# Recognition of a Veillonella 3H domain protein by a minibinder

The target was a 3H domain-containing protein from Veillonella, possibly represented here by a single domain. Its binding site lay mainly on β-strands and adjoining loops, where aliphatic side chains sat beside charged and polar ones.

Target sequence: MRNKERQQTIIRYLAKANAPIAGGELAEMCGVSRPIIVGDIAALRQEGYPILSTPRGYTMTMPGSSSVKRIIVCRHDAARVEEELTTIIAMGGVMYTIGVEHDVYGHIEASLYIRTLEECRQFIEKFASSANQLLSTVSGGVHTHLIGADTPERLSLIIDTLRQKGFLYETVVS

Starting sequence of the 79-residue minibinder: GRLILVETESEAERRARAFGRRVAREEGAESYAVVLMIYDSGDPRMPDFIEAVVLVFFKRKGEKPPRVRELRMKLRRER

Folding the sequences together gives this model.
């Protein structure tokens, strides 16, 4: 398993877990030695993933940062990416992912984990024009986010605000 | 709507594919894509379950952007 592929697998395990996962357990799950997992965790932390070491193992859920999450479907003019992200973050939200449907490549998803206005500013400076171009050329502006907040009430307020500002794309719930 | 419970990711995937075919038929879709998203919502009311959300992106002939239908399921946590 390639280092980057293994590191993404570790993120998936930590994201799905309801309790810390021991380093030895991650090593067994990935078919590698424990020192390799330790190196992977260090690399993921350097990339900005919020992995906490506890006596029982590794967890990615930080106390007080986000305890509730929801997938939303959005559509907007490509120029509004900054407004969308800033709205979520300024209201105390977290943006975990962005996903688009590509006509040729299928579902394309990236992990962002943007929690602060500074992280938001850095993302906008480095990536906004590329993200805007992708959204305008590939999906007609339709995309998905996994977002989170510390309480269901805050998450609802964020979603309501995105709706009022015209960012949400109507879906038919079956 | 009704609460849909699934025991395994394989069951969730099978239901997602079936939902996609149903949506394509009902909407007269020229093309469609099925995306199954699995995540922990943090809902304290159902501690043994996480979310399995199906999004079906579809287009009728000549439509842009794609339209979306959604099916929400609860997936039992692995033990």
């Amino acid at each position: 398993m390639r280092n980057k592929e293994r590191q993404q697998t570790i993120i998936r395990y930590l994201a799905k877990a309801n309790a810390p996962i021991a380093g030895g357990e991650l090593a067994e799950m990935c078919g590698v030695s424990r020192p390799i997992i330790v190196g992977d965790i260090a690399a993921l932390r350097q990339e900005g993933y919020p992995i906490l070491s506890t006596p029982r193992g590794y967890t990615m859920t930080m106390p007080g940062s986000s305890s509730v999450k929801r997938i939303i479907v959005c559509r907007h003019d490509a120029a509004r990416v900054e407004e969308e992200l800033t709205t979520i973050i300024a209201m105390g939200g977290v943006m975990y992912t962005i996903g688009v449907e590509h006509d040729v490549y299928g579902h394309i998803e990236a992990s962002l984990y943007i929690r602060t206005l500074e992280e938001c500013r850095q993302f906008i400076e480095k990536f906004a024009s590329s993200a805007n171009q992708l959204l305008s050329t590939v999906s007609g502006g339709v995309h998905t986010h996994l977002i989170g907040a510390d309480t269901p009430e805050r998450l609802s307020l964020i979603i309501d605000t995105l709706r009022q500002k015209g960012f949400l794309y109507e879906t038919v719930v079956s | 709507g009704r609460l849909i419970l699934v025991e395994t990711e394989s069951e969730a995937e099978r239901r997602a594919r079936a939902f996609g075919r149903r949506v394509a038929r009902e909407e007269g879709a020229e093309s469609y894509a099925v995306v199954l998203m699995i995540y922990d919502s943090g809902d304290p009311r159902m501690p043994d379950f996480i979310e399995a959300v199906v999004l079906v992106f579809f287009k009728r002939k000549g439509e842009k952007p794609p339209r979306v239908r959604e099916l929400r399921m609860k997936l039992r946590r692995e033990r």

All structures and outcomes were computed, so each verdict reflects a prediction about the interface rather than an experiment. Each mutant was compared with the parent, meaning the best design up to that point.

## The binder's central strands

The edit K59R, in the binder's third strand, left computed binding about the same. The lysine had formed a salt bridge with target D103, whereas the arginine only grazed target V138, and binder P65 gained a contact with target Y169. The ion pair appeared dispensable, and the parent was retained.

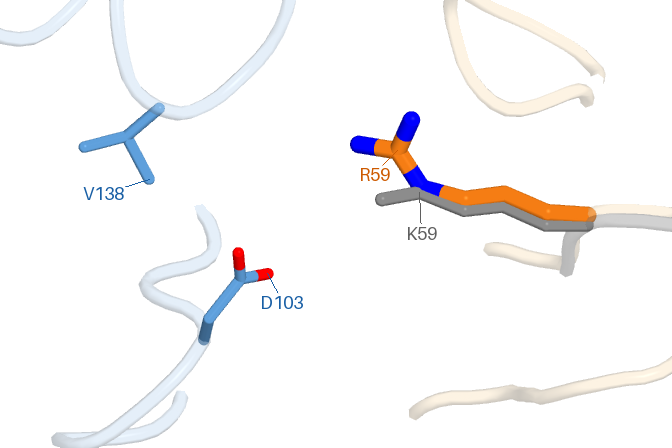
K59R is shown with target D103 and V138, with the old side chain in gray, the new one in orange and target residues in blue. Only one of the repeated predictions is pictured each time, with dashes for its possible hydrogen bonds; a bond that most other predictions lack is treated as absent in the text.

Y39D, in the second strand, was predicted to impair binding severely and was rejected. The tyrosine had rested against target K69, R70, I71 and L146 and made a hydrogen bond to the backbone of I71. With aspartate, the binder could not be placed reliably. A short carboxylate probably could neither cover that surface nor reach the backbone, and would be costly to bury beside nonpolar groups.

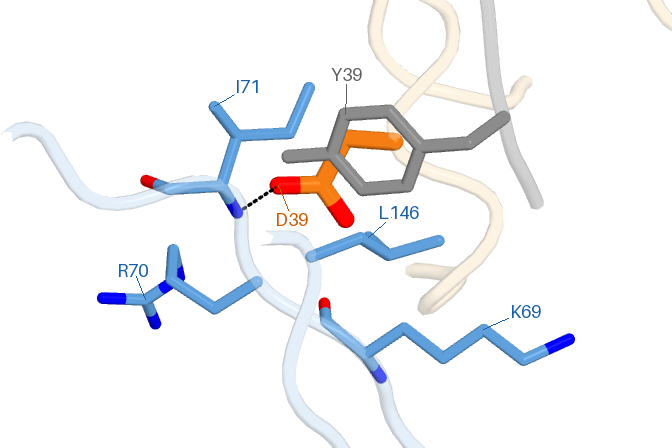
Y39D is shown with target K69, R70, I71 and L146.

The F57K mutant was expected to be a far weaker binder and was set aside. In the parent, this third-strand phenylalanine lay against target E101 and V142, but the mutant gave no dependable bound arrangement. Although a lysine might seem a natural partner for the glutamate, any attraction apparently failed to repay the loss of the ring's broad nonpolar face.

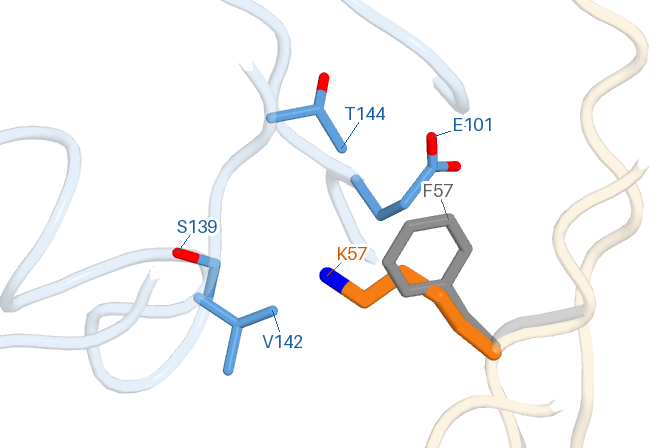
F57K is laid onto the parent's pose, with target E101, S139, V142 and T144.

With F57G, computed binding also went down sharply, and the parent stayed. Glycine left no side chain to meet target E101 and V142, and the binder's placement was again uncertain. Since this edit added no charge, lost packing was the likeliest cause shared with F57K, although glycine may also have loosened the strand.

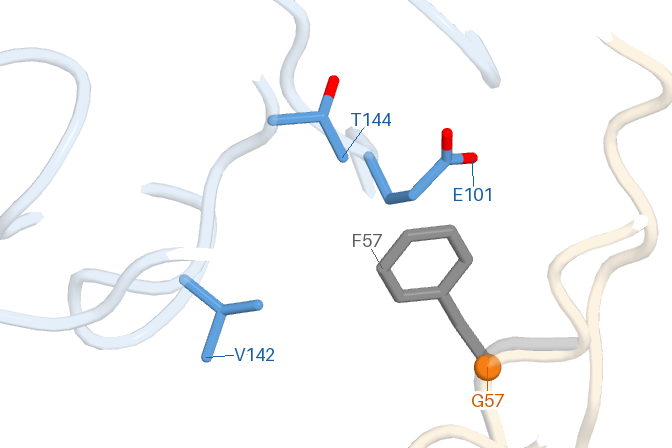
F57G is laid onto the parent's pose, with target E101, V142 and T144.

V35R, in the second strand, was predicted to improve binding. Valine had touched only target H107. Arginine kept that contact and extended to target E101, lying against it and forming a salt bridge. A longer side chain with a polar tip seemed better matched to this polar patch, and the mutant became the parent.

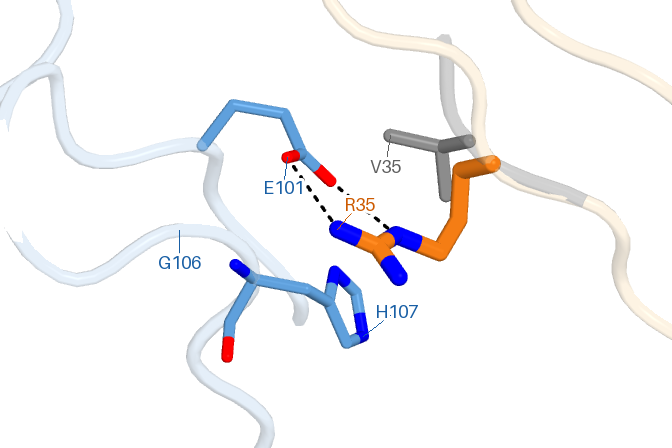
V35R is shown with target E101, G106 and H107.

## Binder loops and the patch around target H107

G1Q left predicted affinity essentially unchanged and was not adopted. The binder's N-terminal glycine had no persistent partner, and glutamine merely brushed target V173, presumably too lightly to matter.

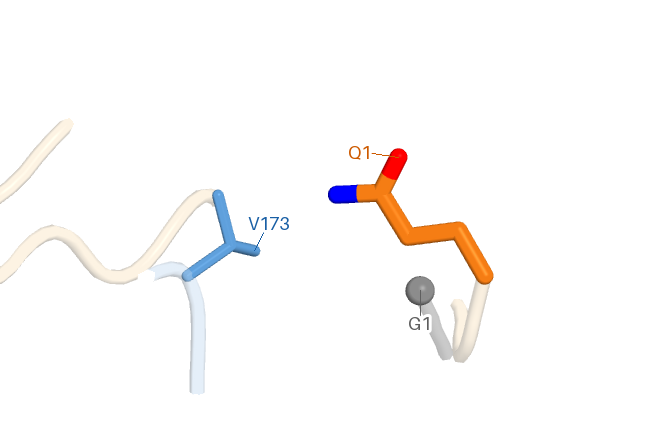
G1Q is shown with target V173.

S41Q, in the loop after the second strand, made no appreciable difference to computed binding. Both residues formed the same main-chain hydrogen bond with the backbone of target K69. Such a bond uses no side-chain atoms, which probably explained the tolerance. The parent kept its serine.

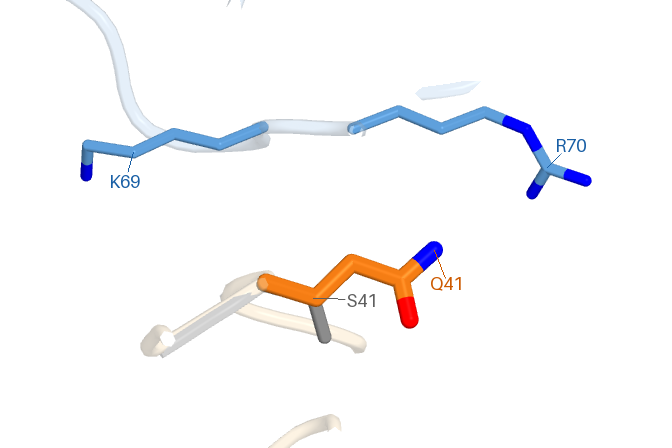
S41Q is shown with target K69 and R70.

The G28N mutant was expected to bind about as well as the parent and was not pursued. Neither residue at this loop position engaged the target steadily. A hydrogen bond from binder E70 to target T171 appeared elsewhere, without evident benefit.

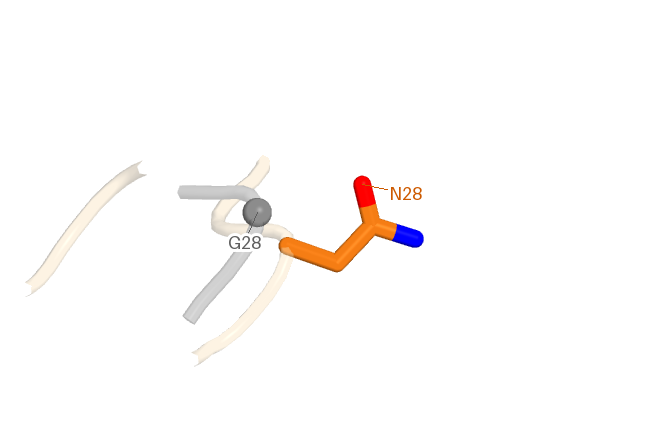
G28N is shown, with no target residue near enough to be drawn.

With R35Q, predicted affinity held roughly steady. Glutamine gave up the salt bridge to target E101 but lay against target H107 and hydrogen-bonded to it, while binder A33 came into contact with E101. This suggested that reach and polar contact mattered more at position 35 than positive charge itself. Arginine remained in the parent.

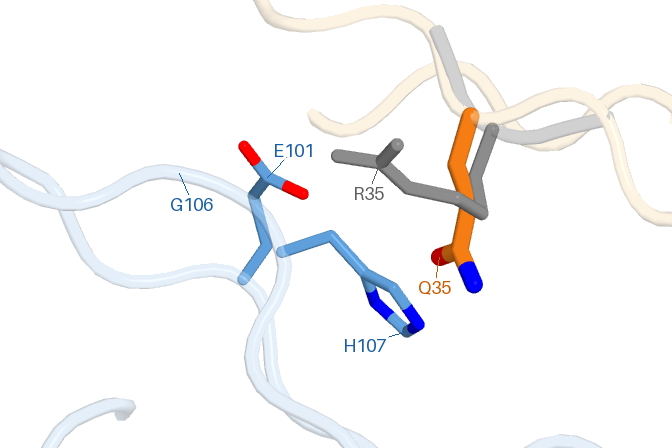
R35Q is shown with target E101, G106 and H107.

## The binder's helix and the target's acidic patch

E9R reversed a charge in the binder's helix with little effect on computed binding. Neither glutamate nor arginine had a lasting contact with the target, and the edit was dropped.

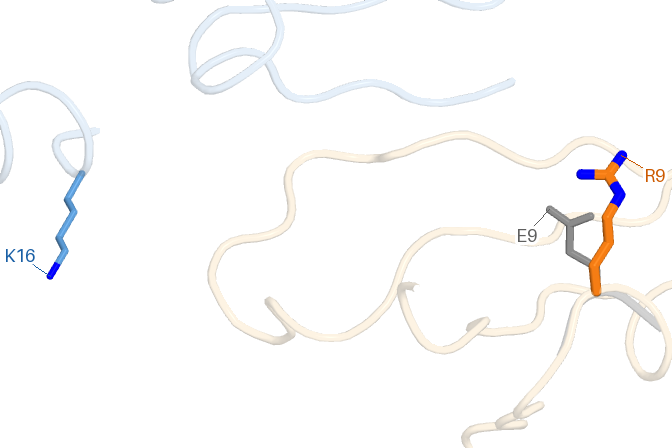
E9R is shown with target K16.

K59N was predicted to be neutral for binding and was not kept. The shorter, uncharged asparagine lost the salt bridge to target D103 and found no other partner, while binder P65 parted from target G140. The bridge may have been worth little because water competes well for charged groups.

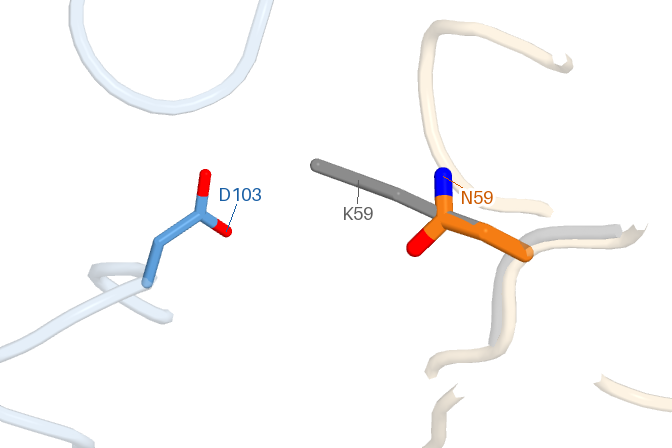
K59N is shown with target D103.

When F57K was made in the parent carrying R35, predicted affinity decreased, though less steeply than before. Lysine lay against target E101, as the ring had, but formed no salt bridge with it. Binder K59 lost its bridge to target D103, binder P65 left target V142, and the backbone hydrogen bond to target Y169 passed from binder P66 to V68. R35 may have helped hold the complex together, yet the ring still seemed necessary to seat its neighbours, and it was retained.

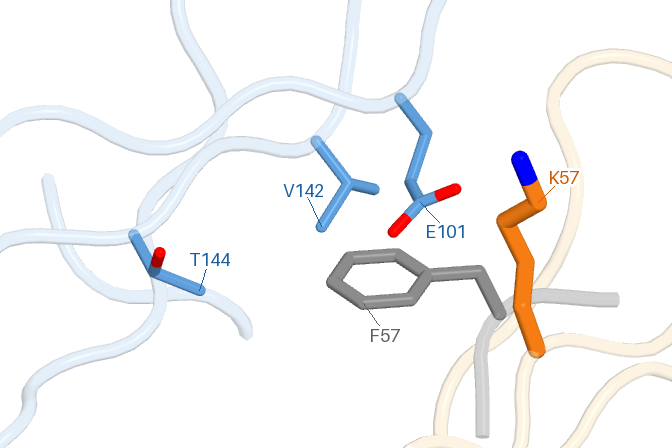
F57K is shown with target E101, V142 and T144.

The K59M mutant matched the parent closely in computed binding and did not replace it. Methionine abandoned target D103 and made no stable contact of its own. Elsewhere, binder R35 gained a hydrogen bond to target H107, and binder F57 met target V142. As with arginine and asparagine, removing the ion pair carried no clear net cost.

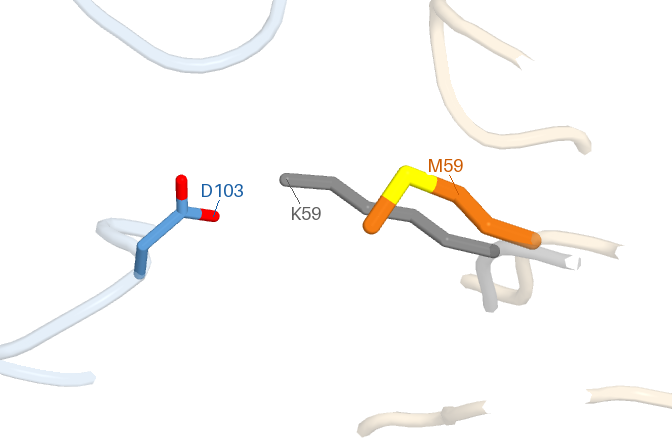
K59M is shown with target D103.

## The edges of the interface

R69Q, in the fourth strand, was predicted neither to improve nor to impair binding. Glutamine preserved the contact with target V172 but lost arginine's hydrogen bond to target S174. A bond to the probably mobile end of a chain may contribute little, and the parent was unchanged.

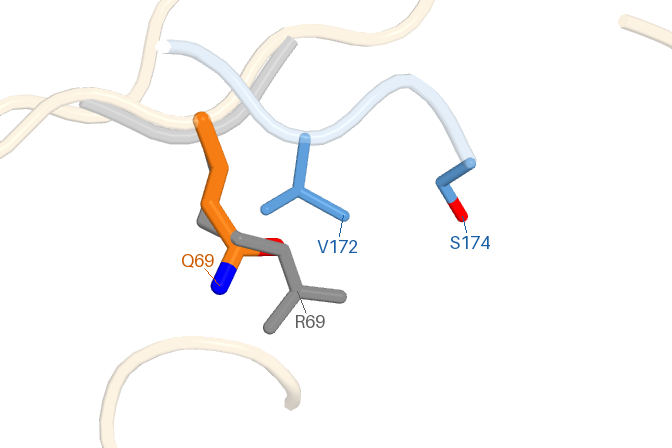
R69Q is shown with target V172 and S174.

After R77F, near the binder's C-terminus, computed binding stayed about level. Neither side chain held a steady contact, so the added aromatic surface apparently had nothing to bury itself against. The edit was not carried forward.

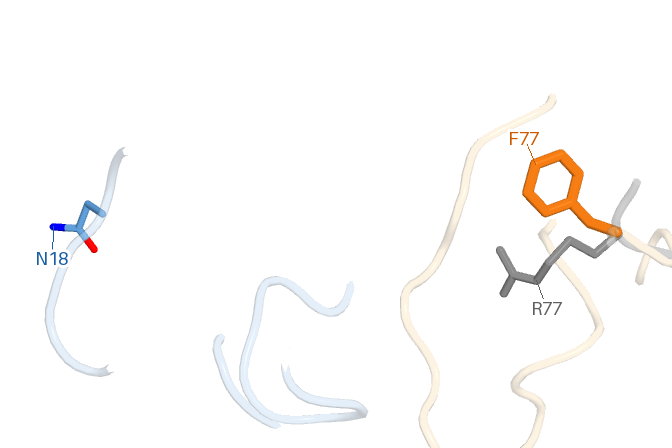
R77F is shown with target N18.

S41Y caused a large decrease in predicted affinity and was discarded. The tyrosine leaned on target K69, but the main-chain hydrogen bond to that residue disappeared. Binder Y39 also lost its contacts with target K69 and R70 and its hydrogen bond to the I71 backbone. Because glutamine had been tolerated here, the likely problem was the bulky, rigid ring displacing both the loop and Y39.

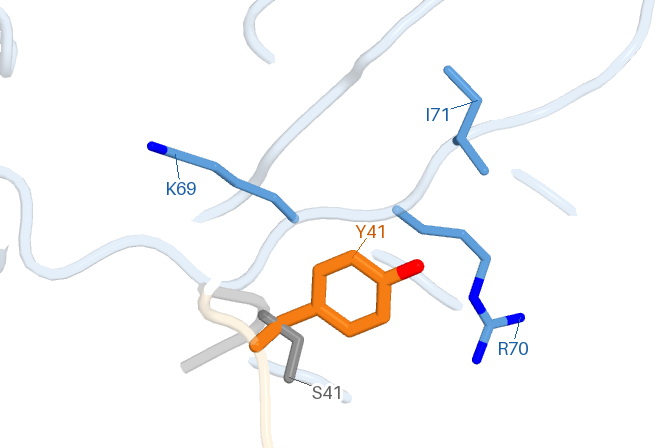
S41Y is shown with target K69, R70 and I71.

With P66L, in the loop before the fourth strand, computed binding went up, and the mutant became the parent. Proline had touched target V142 and made a backbone hydrogen bond to target Y169. Leucine gave up that bond but lay against both V142 and E101 of the target, while binder P65 lost its contacts with target R75, G140 and V142. Farther away, binder Y39 reached target K16, and the backbone of binder D40 hydrogen-bonded to target N18 and the K16 backbone. Leucine may have filled the space near F57 better, or removing proline may have let the binder settle differently; the contacts did not distinguish these explanations.

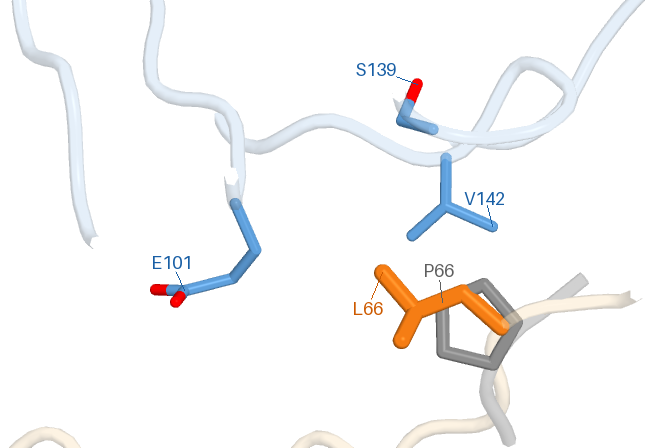
P66L is shown with target E101, S139 and V142.

E30S, in the second strand, left predicted affinity much as it was and was not adopted. Neither residue engaged the target consistently, and the loss of packing between binder R72 and target R70 had no apparent consequence.

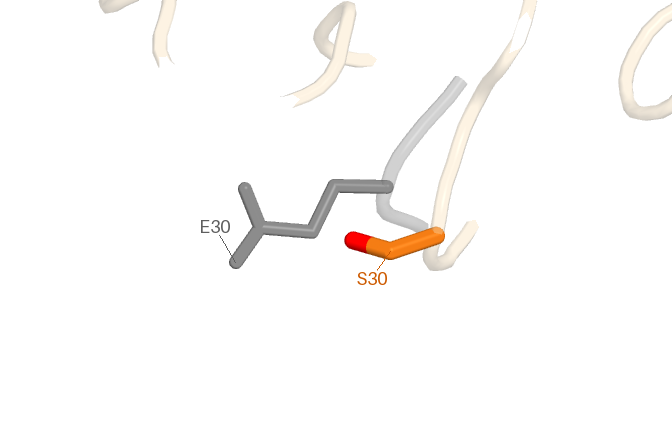
E30S is shown, with no target residue close enough to be drawn.

## The interface as a whole

The best design carried V35R and P66L. It was expected to be a far stronger binder than the starting design, and its interface was modelled with confidence.

Final sequence: GRLILVETESEAERRARAFGRRVAREEGAESYAVRLMIYDSGDPRMPDFIEAVVLVFFKRKGEKPLRVRELRMKLRRER

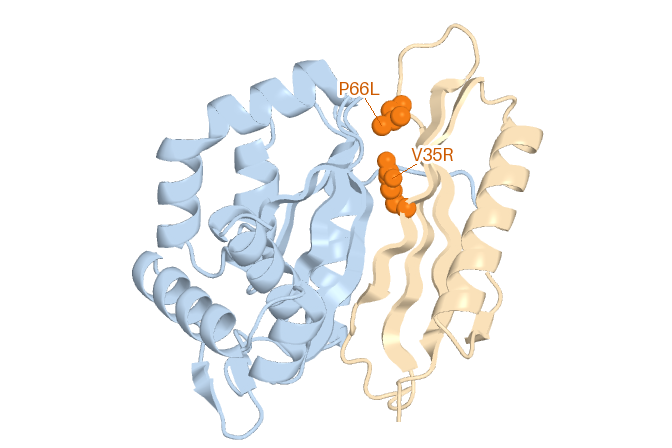
The final complex is shown with the target in pale blue, the binder in pale orange and the side chains changed by V35R and P66L as orange spheres.

The predictions favored an interface built on aromatic side chains: binder Y39 against the target strand from K69 to I71, with a hydrogen bond to its backbone, and binder F57 against target E101. Position 35 was best served by a long polar side chain reaching the target's E101 and H107 patch, with arginine and glutamine about equal. At position 66, leucine against target E101 and V142 was preferred to proline. Binder M37, L55 and V68 supplied further nonpolar contacts around target I71 and V73, although they were never varied.

The changes to avoid, by the same predictions, were trading the aromatic anchors for charged or very small residues and placing a bulky ring at binder position 41, where serine or glutamine preserved the backbone pairing with target K69. Computed binding depended little on the salt bridge at binder position 59 or the hydrogen bond at position 69, and it gained nothing from edits at positions without a steady partner on the target.